User: How does this starting nanobody sit on its target, a lipocalin-like domain-containing protein from Pedobacter?

Target: MKFLSMILVICLYFSNTKAQEVNYQSIKGSWEYKSPKGKTKLTYKFDVDNKFTSLTEHKEKELQAEGMYEFDKKDDLDRLKLTLTDKANSNQSQILYHFIKFAGADTLKIQSVNDKQTKWLPERRRNTMIFVRKKEKPKE

Starting nanobody: QLQLVESGGGLVQAGGSLRLSCTASGSTLIMGWFRQGPGKEREFVAYTFQNIFFPYYADSVKGRFTISRDNAKNTLYLQMNSLKSEDTAVYYCAAVDETGDGEPVWGKGTRVTVSS

A model of the two together, with the target as the first chain:
């Protein structure tokens, strides 16, 4: 029977209050959101050269999207900008803005926002996507 | 409980334009538009996931209809251009709530009539 010390739990909590900086290195990898009943799964991949891909699974349907990601600041808040390309429709593109922050080394919170927003909306279950980092396969 | 309110329907001449709005009472994972013409079954028009805005359109409306949104207002728009008489229908907004696990919720609809 293992006991995590209350000191260790408190230290992990305080480490999260100094929030890991959102940047190209810290975000790199694959991240997953699963809905509580499992009917929806989102997989976001932040790759080298600012490449972004996503897989959205809802029931029996899938949507793959790809494009580029960038970071900037809006009134000291970290903002994620996605520029997505619709391959089916001749390079039509969409620009999406999000507020983004770590809630732990392997946990991200993301809210979709418009270009003019200057603060997070009050965090609610659905207006705040909670993504967990997927483990990479071991390298040989 | 999620509620949807459509607006913007009306009478318009063929070749004209109209913009529909749908406001949700809270956050949604998926929002879209369906329509039902006289004596016809309800058919898909357009939808998008809200976390990745990537619209899908029925073939019959591609190039003429465009969806857009204002997430701060929980509102989805349908811009309808180059309207044809066959676009005459009651247009329904539909959404899946923020959990992604619920059944679709439907608005009461807004009527669009395209006169020749």

Advisor: All three binding loops take part. In CDR1, S27, L29 and I30 rest against target R126, T40 and H58, respectively. In CDR2, F49, I52, F53, F54 and Y56 cover a surface that includes target strand residues T56, L63, L84 and Q94, while N51 hydrogen-bonds to target Y44. In CDR3, E98 lies against target R126, the G100 backbone bonds to target T40, and D101 meets the target's S35–K39 loop.

Numbering is sequential along each chain, with no antibody scheme. The structures and outcomes here all come from computation, and none is a measurement.

User: What does F49K do?

Advisor: F49K is predicted to bind worse. The phenylalanine lies across target T56, H58 and L63, whereas the lysine variant cannot be placed with confidence. A flexible, charged chain is probably a poor substitute for a flat ring on this partly nonpolar surface. The starting design remains the parent sequence, on which the next change is made.

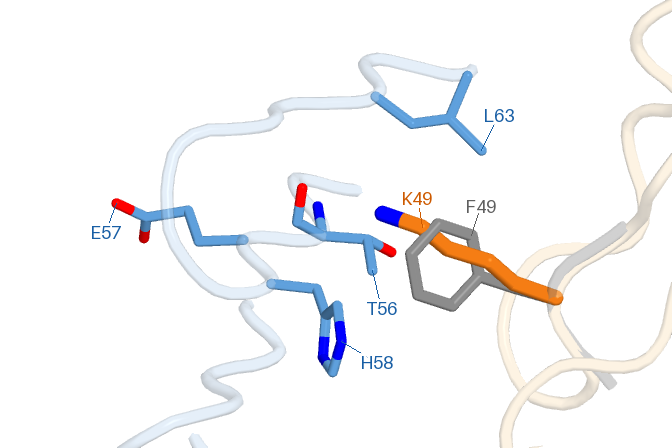
F49K laid onto the earlier design's pose, with the old side chain gray, the new one orange, and target T56, E57, H58 and L63 blue. Here and below, any dashes link polar atoms that lie close in one sampled model; the discussion ignores those that don't recur across predictions.

User: And D101N?

Advisor: D101N ranks worse and is dropped. The aspartate hydrogen-bonds to target S35 and the backbone of K37 and K39, and its own backbone bonds to K39. No reliable pose emerges with asparagine. It is similar in size but loses the charge and trades an acceptor for a donor, which suggests that this loop prefers a carboxylate.

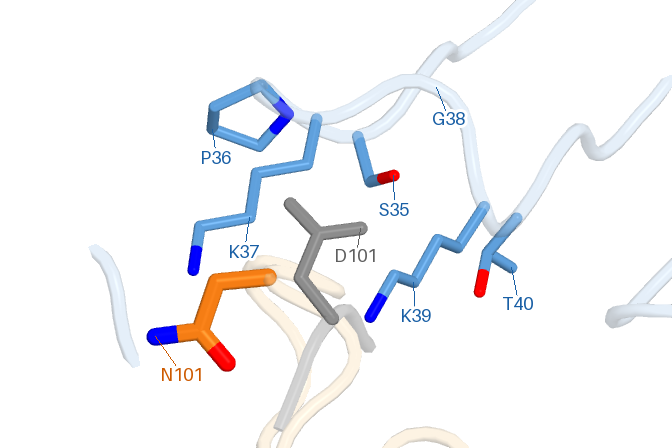
D101N beside target S35 through T40.

User: How does E98I fare?

Advisor: Predicted binding is improved with E98I. Isoleucine keeps the glutamate's contact with target R126 and also reaches M129, so nonpolar packing may matter more here than a negative charge near the arginine. Elsewhere, binder L29 gains contact with target H58, binder I52 meets target L63, and binder D70 hydrogen-bonds to target N114. E98I enters the parent sequence.

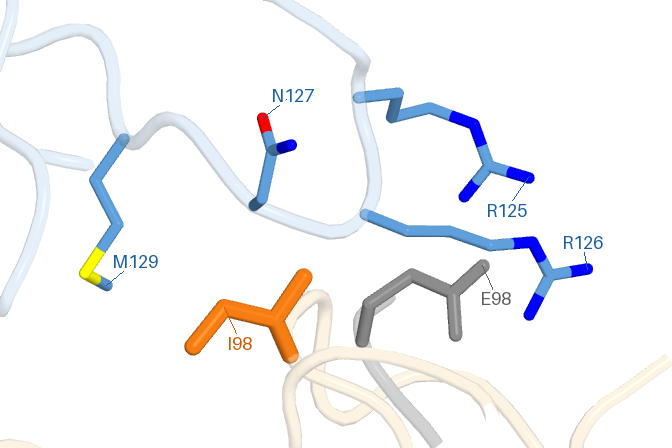
E98I with target R125, R126, N127 and M129.

User: What about G100Q?

Advisor: G100Q is predicted to destabilize the complex greatly, so glycine stays. It only grazes target K39, T40 and H58, and the variant has no dependable pose. There may be little room for a side chain, or the loop may need a backbone shape that glycine adopts easily.

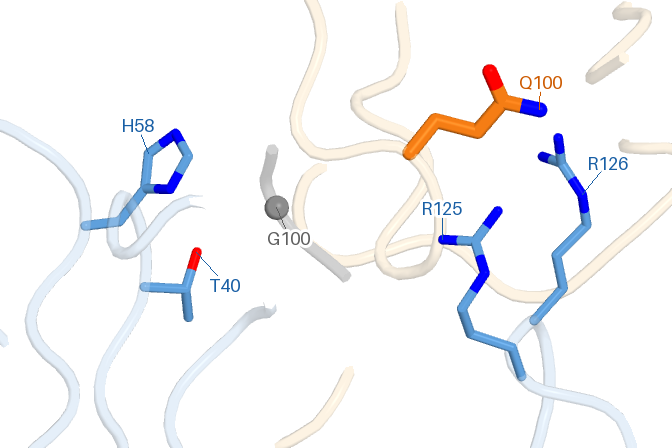
G100Q laid onto the earlier design's pose, near target T40, H58, R125 and R126.

User: What happens with F49Q?

Advisor: The modelled interaction gets much weaker with F49Q, and it is set aside. The ring covers target T56, H58 and L63, but with glutamine the binder's placement is uncertain. Since a neutral replacement loses ground as lysine does, the missing hydrophobic ring is a likelier shared cause than charge.

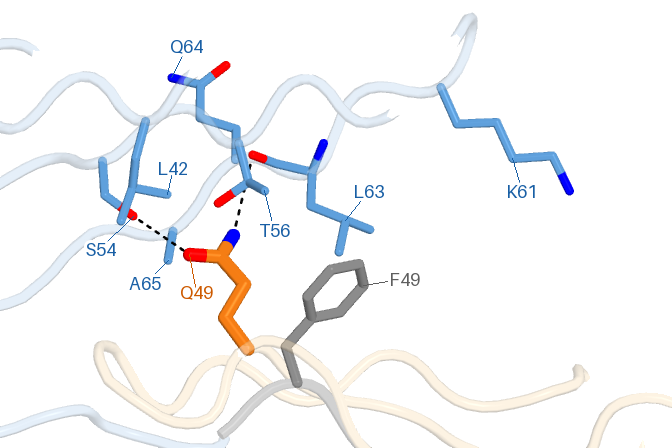
F49Q among target residues including T56, K61 and L63.

User: And I30H, in CDR1?

Advisor: I30H ranks far worse, so the parent sequence keeps I30. Isoleucine sits against target H58, while the histidine variant yields no trustworthy pose. The target's ring may be better served by an aliphatic partner than by a second polar ring.

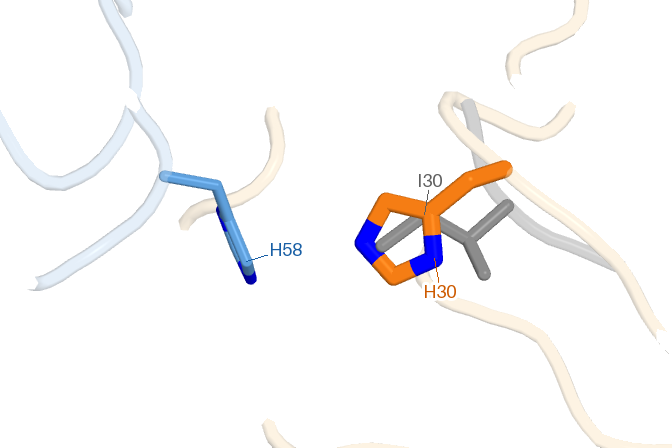
I30H next to target H58.

User: What does I52V do?

Advisor: I52V is predicted to bind better and is carried forward. In the parent sequence, isoleucine touches target L63 and L84; valine keeps both and adds A65. One carbon smaller but still branched and nonpolar, it may settle more easily against these strands. Target P36 gains contact with binder T99 and loses it with binder D101, and binder N51 gives up its hydrogen bond to target Y44.

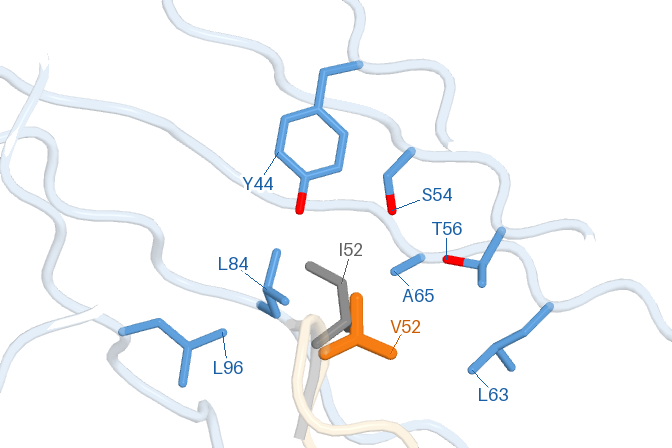
I52V with target residues including Y44, L63, A65 and L84.

User: How about D101A?

Advisor: Predicted binding is sharply reduced by D101A, and aspartate stays. Alanine cannot make the side-chain hydrogen bonds to target S35 and the backbone of K37 and K39, and the variant cannot be positioned reliably. Together with D101N, this points to the carboxylate as an anchor.

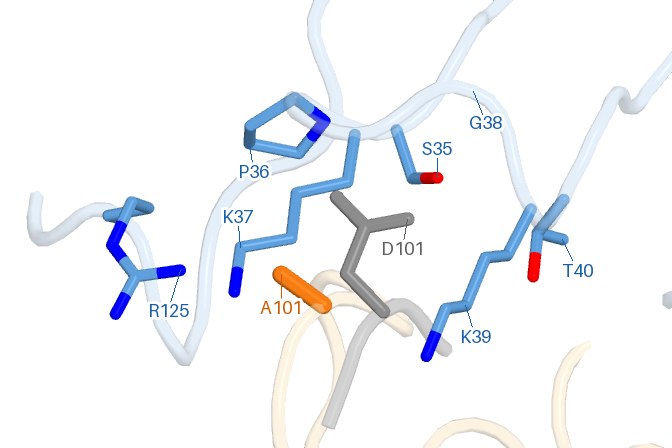
D101A with target S35 through T40 and R125.

User: What is the effect of V96T?

Advisor: V96T is predicted to stabilize the complex and joins the parent sequence. Valine just brushes target H58, and threonine, similar in shape but bearing a hydroxyl, has no lasting target contact. Binder I98 gains contact with target N127, while binder S27 loses its hydrogen bonds to the target R126 backbone and binder L29 leaves target H58. These contacts do not explain the gain.

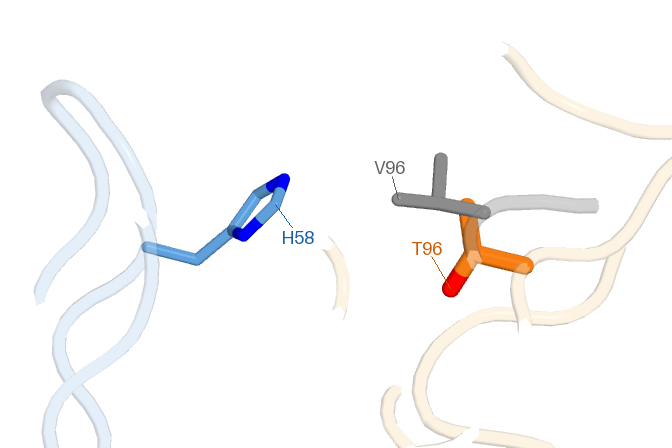
V96T near target H58.

User: And N51Q?

Advisor: N51Q ranks worse and is not kept. In the current parent sequence, asparagine hydrogen-bonds to target T56. Glutamine loses that bond and only skims target L42, Y44, L84, L96, H98, S112 and M129, although binder L29 regains target H58. The extra carbon probably carries the amide past its partner.

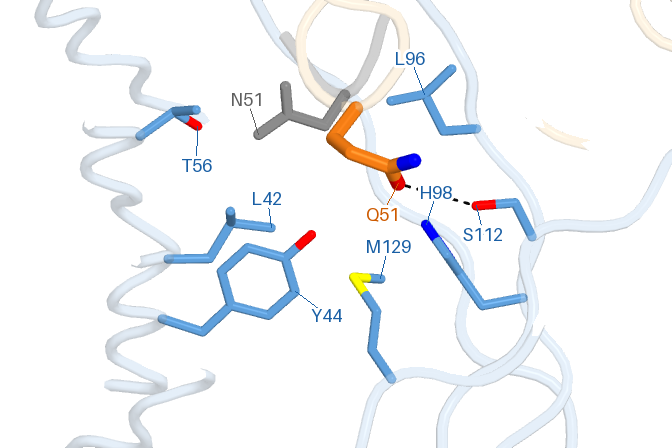
N51Q among target residues including L42, Y44, T56 and L96.

User: What does F54Y do?

Advisor: Predicted binding is essentially unchanged by F54Y, so F54 remains. Both rings lie against target L63, and tyrosine also reaches K87 in a target loop. The hydroxyl seems tolerated, with no evident benefit from the added contact.

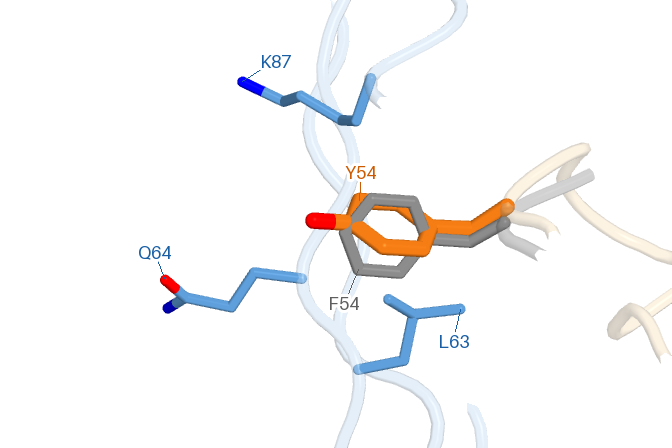
F54Y with target L63, Q64 and K87.

User: How does N51Y compare?

Advisor: With N51Y the modelled interaction gets weaker, and asparagine is retained. Tyrosine presses against target L96 and M129 and hydrogen-bonds to S112, while binder L29 and N71 pick up target H58 and L96, respectively. Like glutamine, however, it loses the bond to target T56. A short, well-placed amide appears to be worth more here than wider contact.

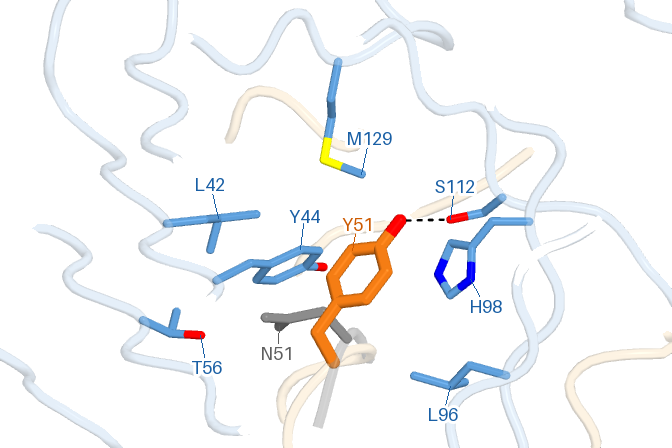
N51Y with target residues including T56, L96, S112 and M129.

User: What about G100R?

Advisor: G100R is predicted to bind far worse and is discarded. Glycine's light touch on target K39, T40 and H58 gives way to an unresolved pose. A positive charge could be unwelcome near the target's basic residues, but neutral glutamine also fares badly, so crowding or backbone strain fits both better.

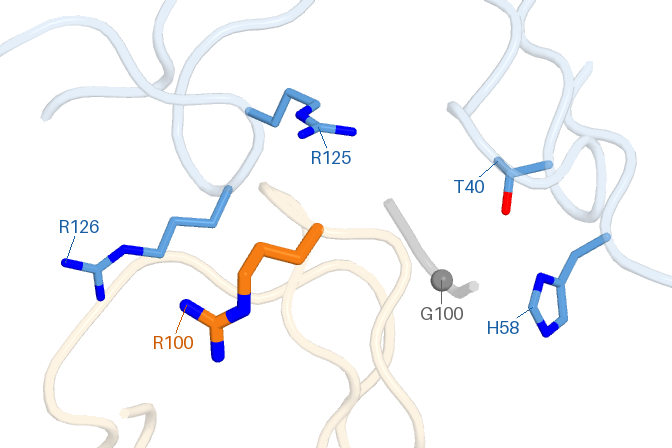
G100R laid onto the earlier design's pose, with target T40, H58, R125 and R126.

User: And S27N?

Advisor: S27N ranks about the same, leaving the parent sequence as it is. Serine now makes only glancing contact with target R126, whereas asparagine hydrogen-bonds to the backbone of target S112. That bond may simply replace one with water, for little net gain.

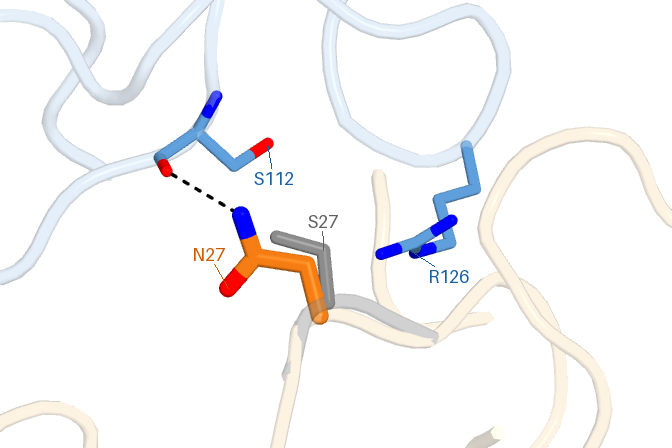
S27N with target S112 and R126.

User: What does S27M give?

Advisor: S27M leaves predicted binding about level, and serine stays. Methionine rests against target S112 in place of serine's faint contact with R126. With polar and nonpolar replacements faring alike, this position seems to contribute little.

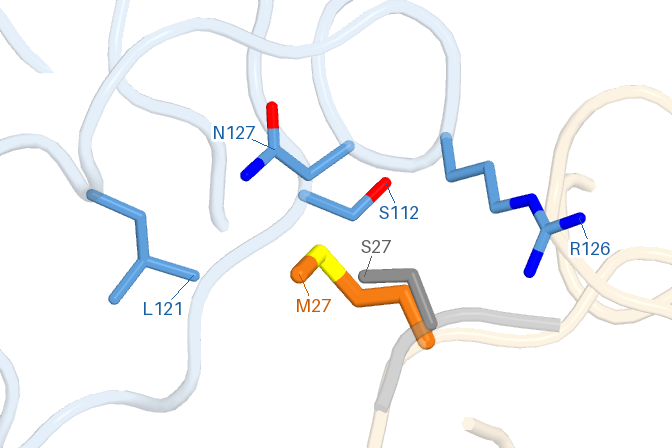
S27M with target S112, L121, R126 and N127.

User: How does G100L fare?

Advisor: G100L is predicted to destabilize the complex severely and is rejected. Where glycine fits lightly beside target K39, T40 and H58, leucine gives no credible pose. Polar, charged and nonpolar replacements all cost heavily, suggesting a need for glycine's small size or backbone freedom.

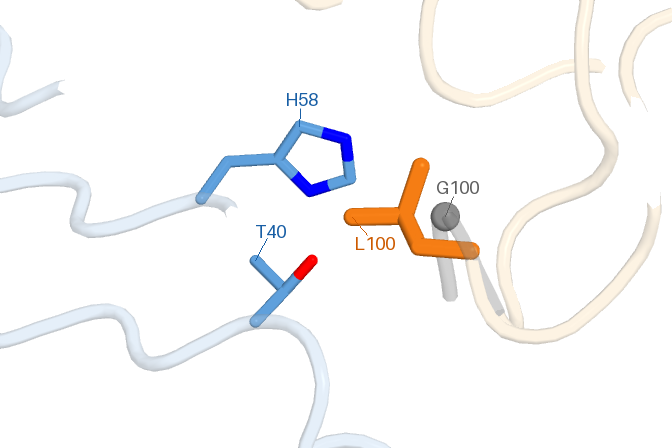
G100L beside target T40 and H58.

User: What happens with E103P?

Advisor: The modelled interaction is about as strong with E103P, which is not adopted. Neither residue holds a steady contact with the target. This part of CDR3 apparently tolerates both the loss of charge and proline's restricted backbone.

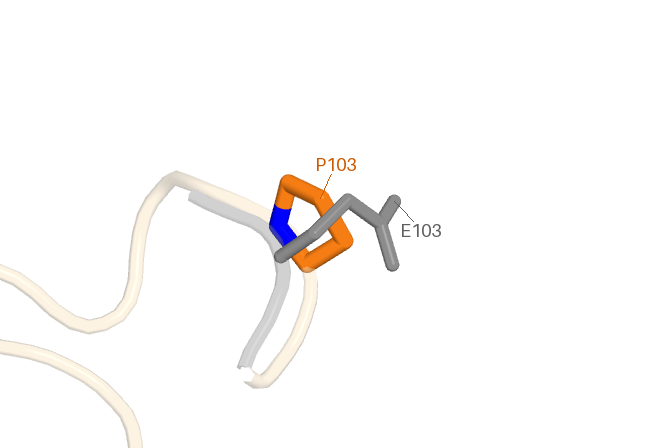
E103P, with no target residue close enough to be drawn.

User: And Q50V?

Advisor: Q50V ranks better and becomes part of the parent sequence. Neither glutamine nor valine touches the target consistently, but binder P55 gains contact with target A88, and binder N71 with target L96. The branched valine may shape CDR2 favorably, though that indirect effect is only an inference.

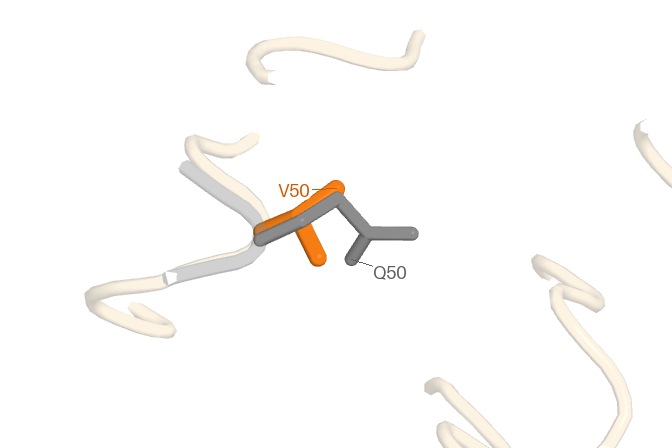
Q50V, with no target residue near enough to show.

User: Which design comes out best overall?

Advisor: The one carrying Q50V/I52V/V96T/E98I. It ranks far better than the start, and its interface is predicted with confidence.

Final nanobody: QLQLVESGGGLVQAGGSLRLSCTASGSTLIMGWFRQGPGKEREFVAYTFVNVFFPYYADSVKGRFTISRDNAKNTLYLQMNSLKSEDTAVYYCAATDITGDGEPVWGKGTRVTVSS

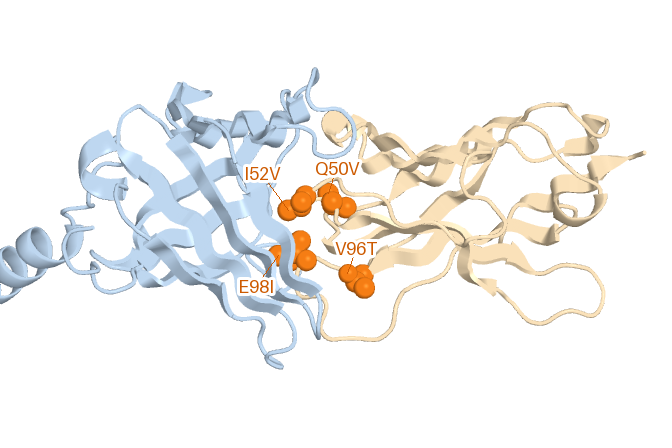
The whole final complex, with the target pale blue, the binder pale orange, and side chains that differ from the start as orange spheres.

User: What does this target want from a binder?

Advisor: The predictions favor nonpolar cover for its strands. Binder F49 supplies an aromatic ring over target T56, H58, K61 and L63, aliphatic I30 meets target H58, and compact V52 fits target L63 and A65. Either phenylalanine or tyrosine at binder position 54 suits target L63. Within that patch, the short amide of binder N51 is favored, bonded to target T56. Binder L29, F53, P55 and N71 add contacts, though no variant tests them.

At the target's loops, the predictions favor a carboxylate at binder position 101 for target S35 and the K37 and K39 backbone, glycine at binder position 100, and isoleucine at binder position 98 against target R126, N127 and T128. Binder V50 and T96 are preferred without steady contacts of their own, while the changes tried at 27 and 103 make little difference.

The changes to avoid, by these predictions, are polar replacements for binder F49 or I30, longer side chains at N51, bulk at G100, and loss of the D101 carboxylate.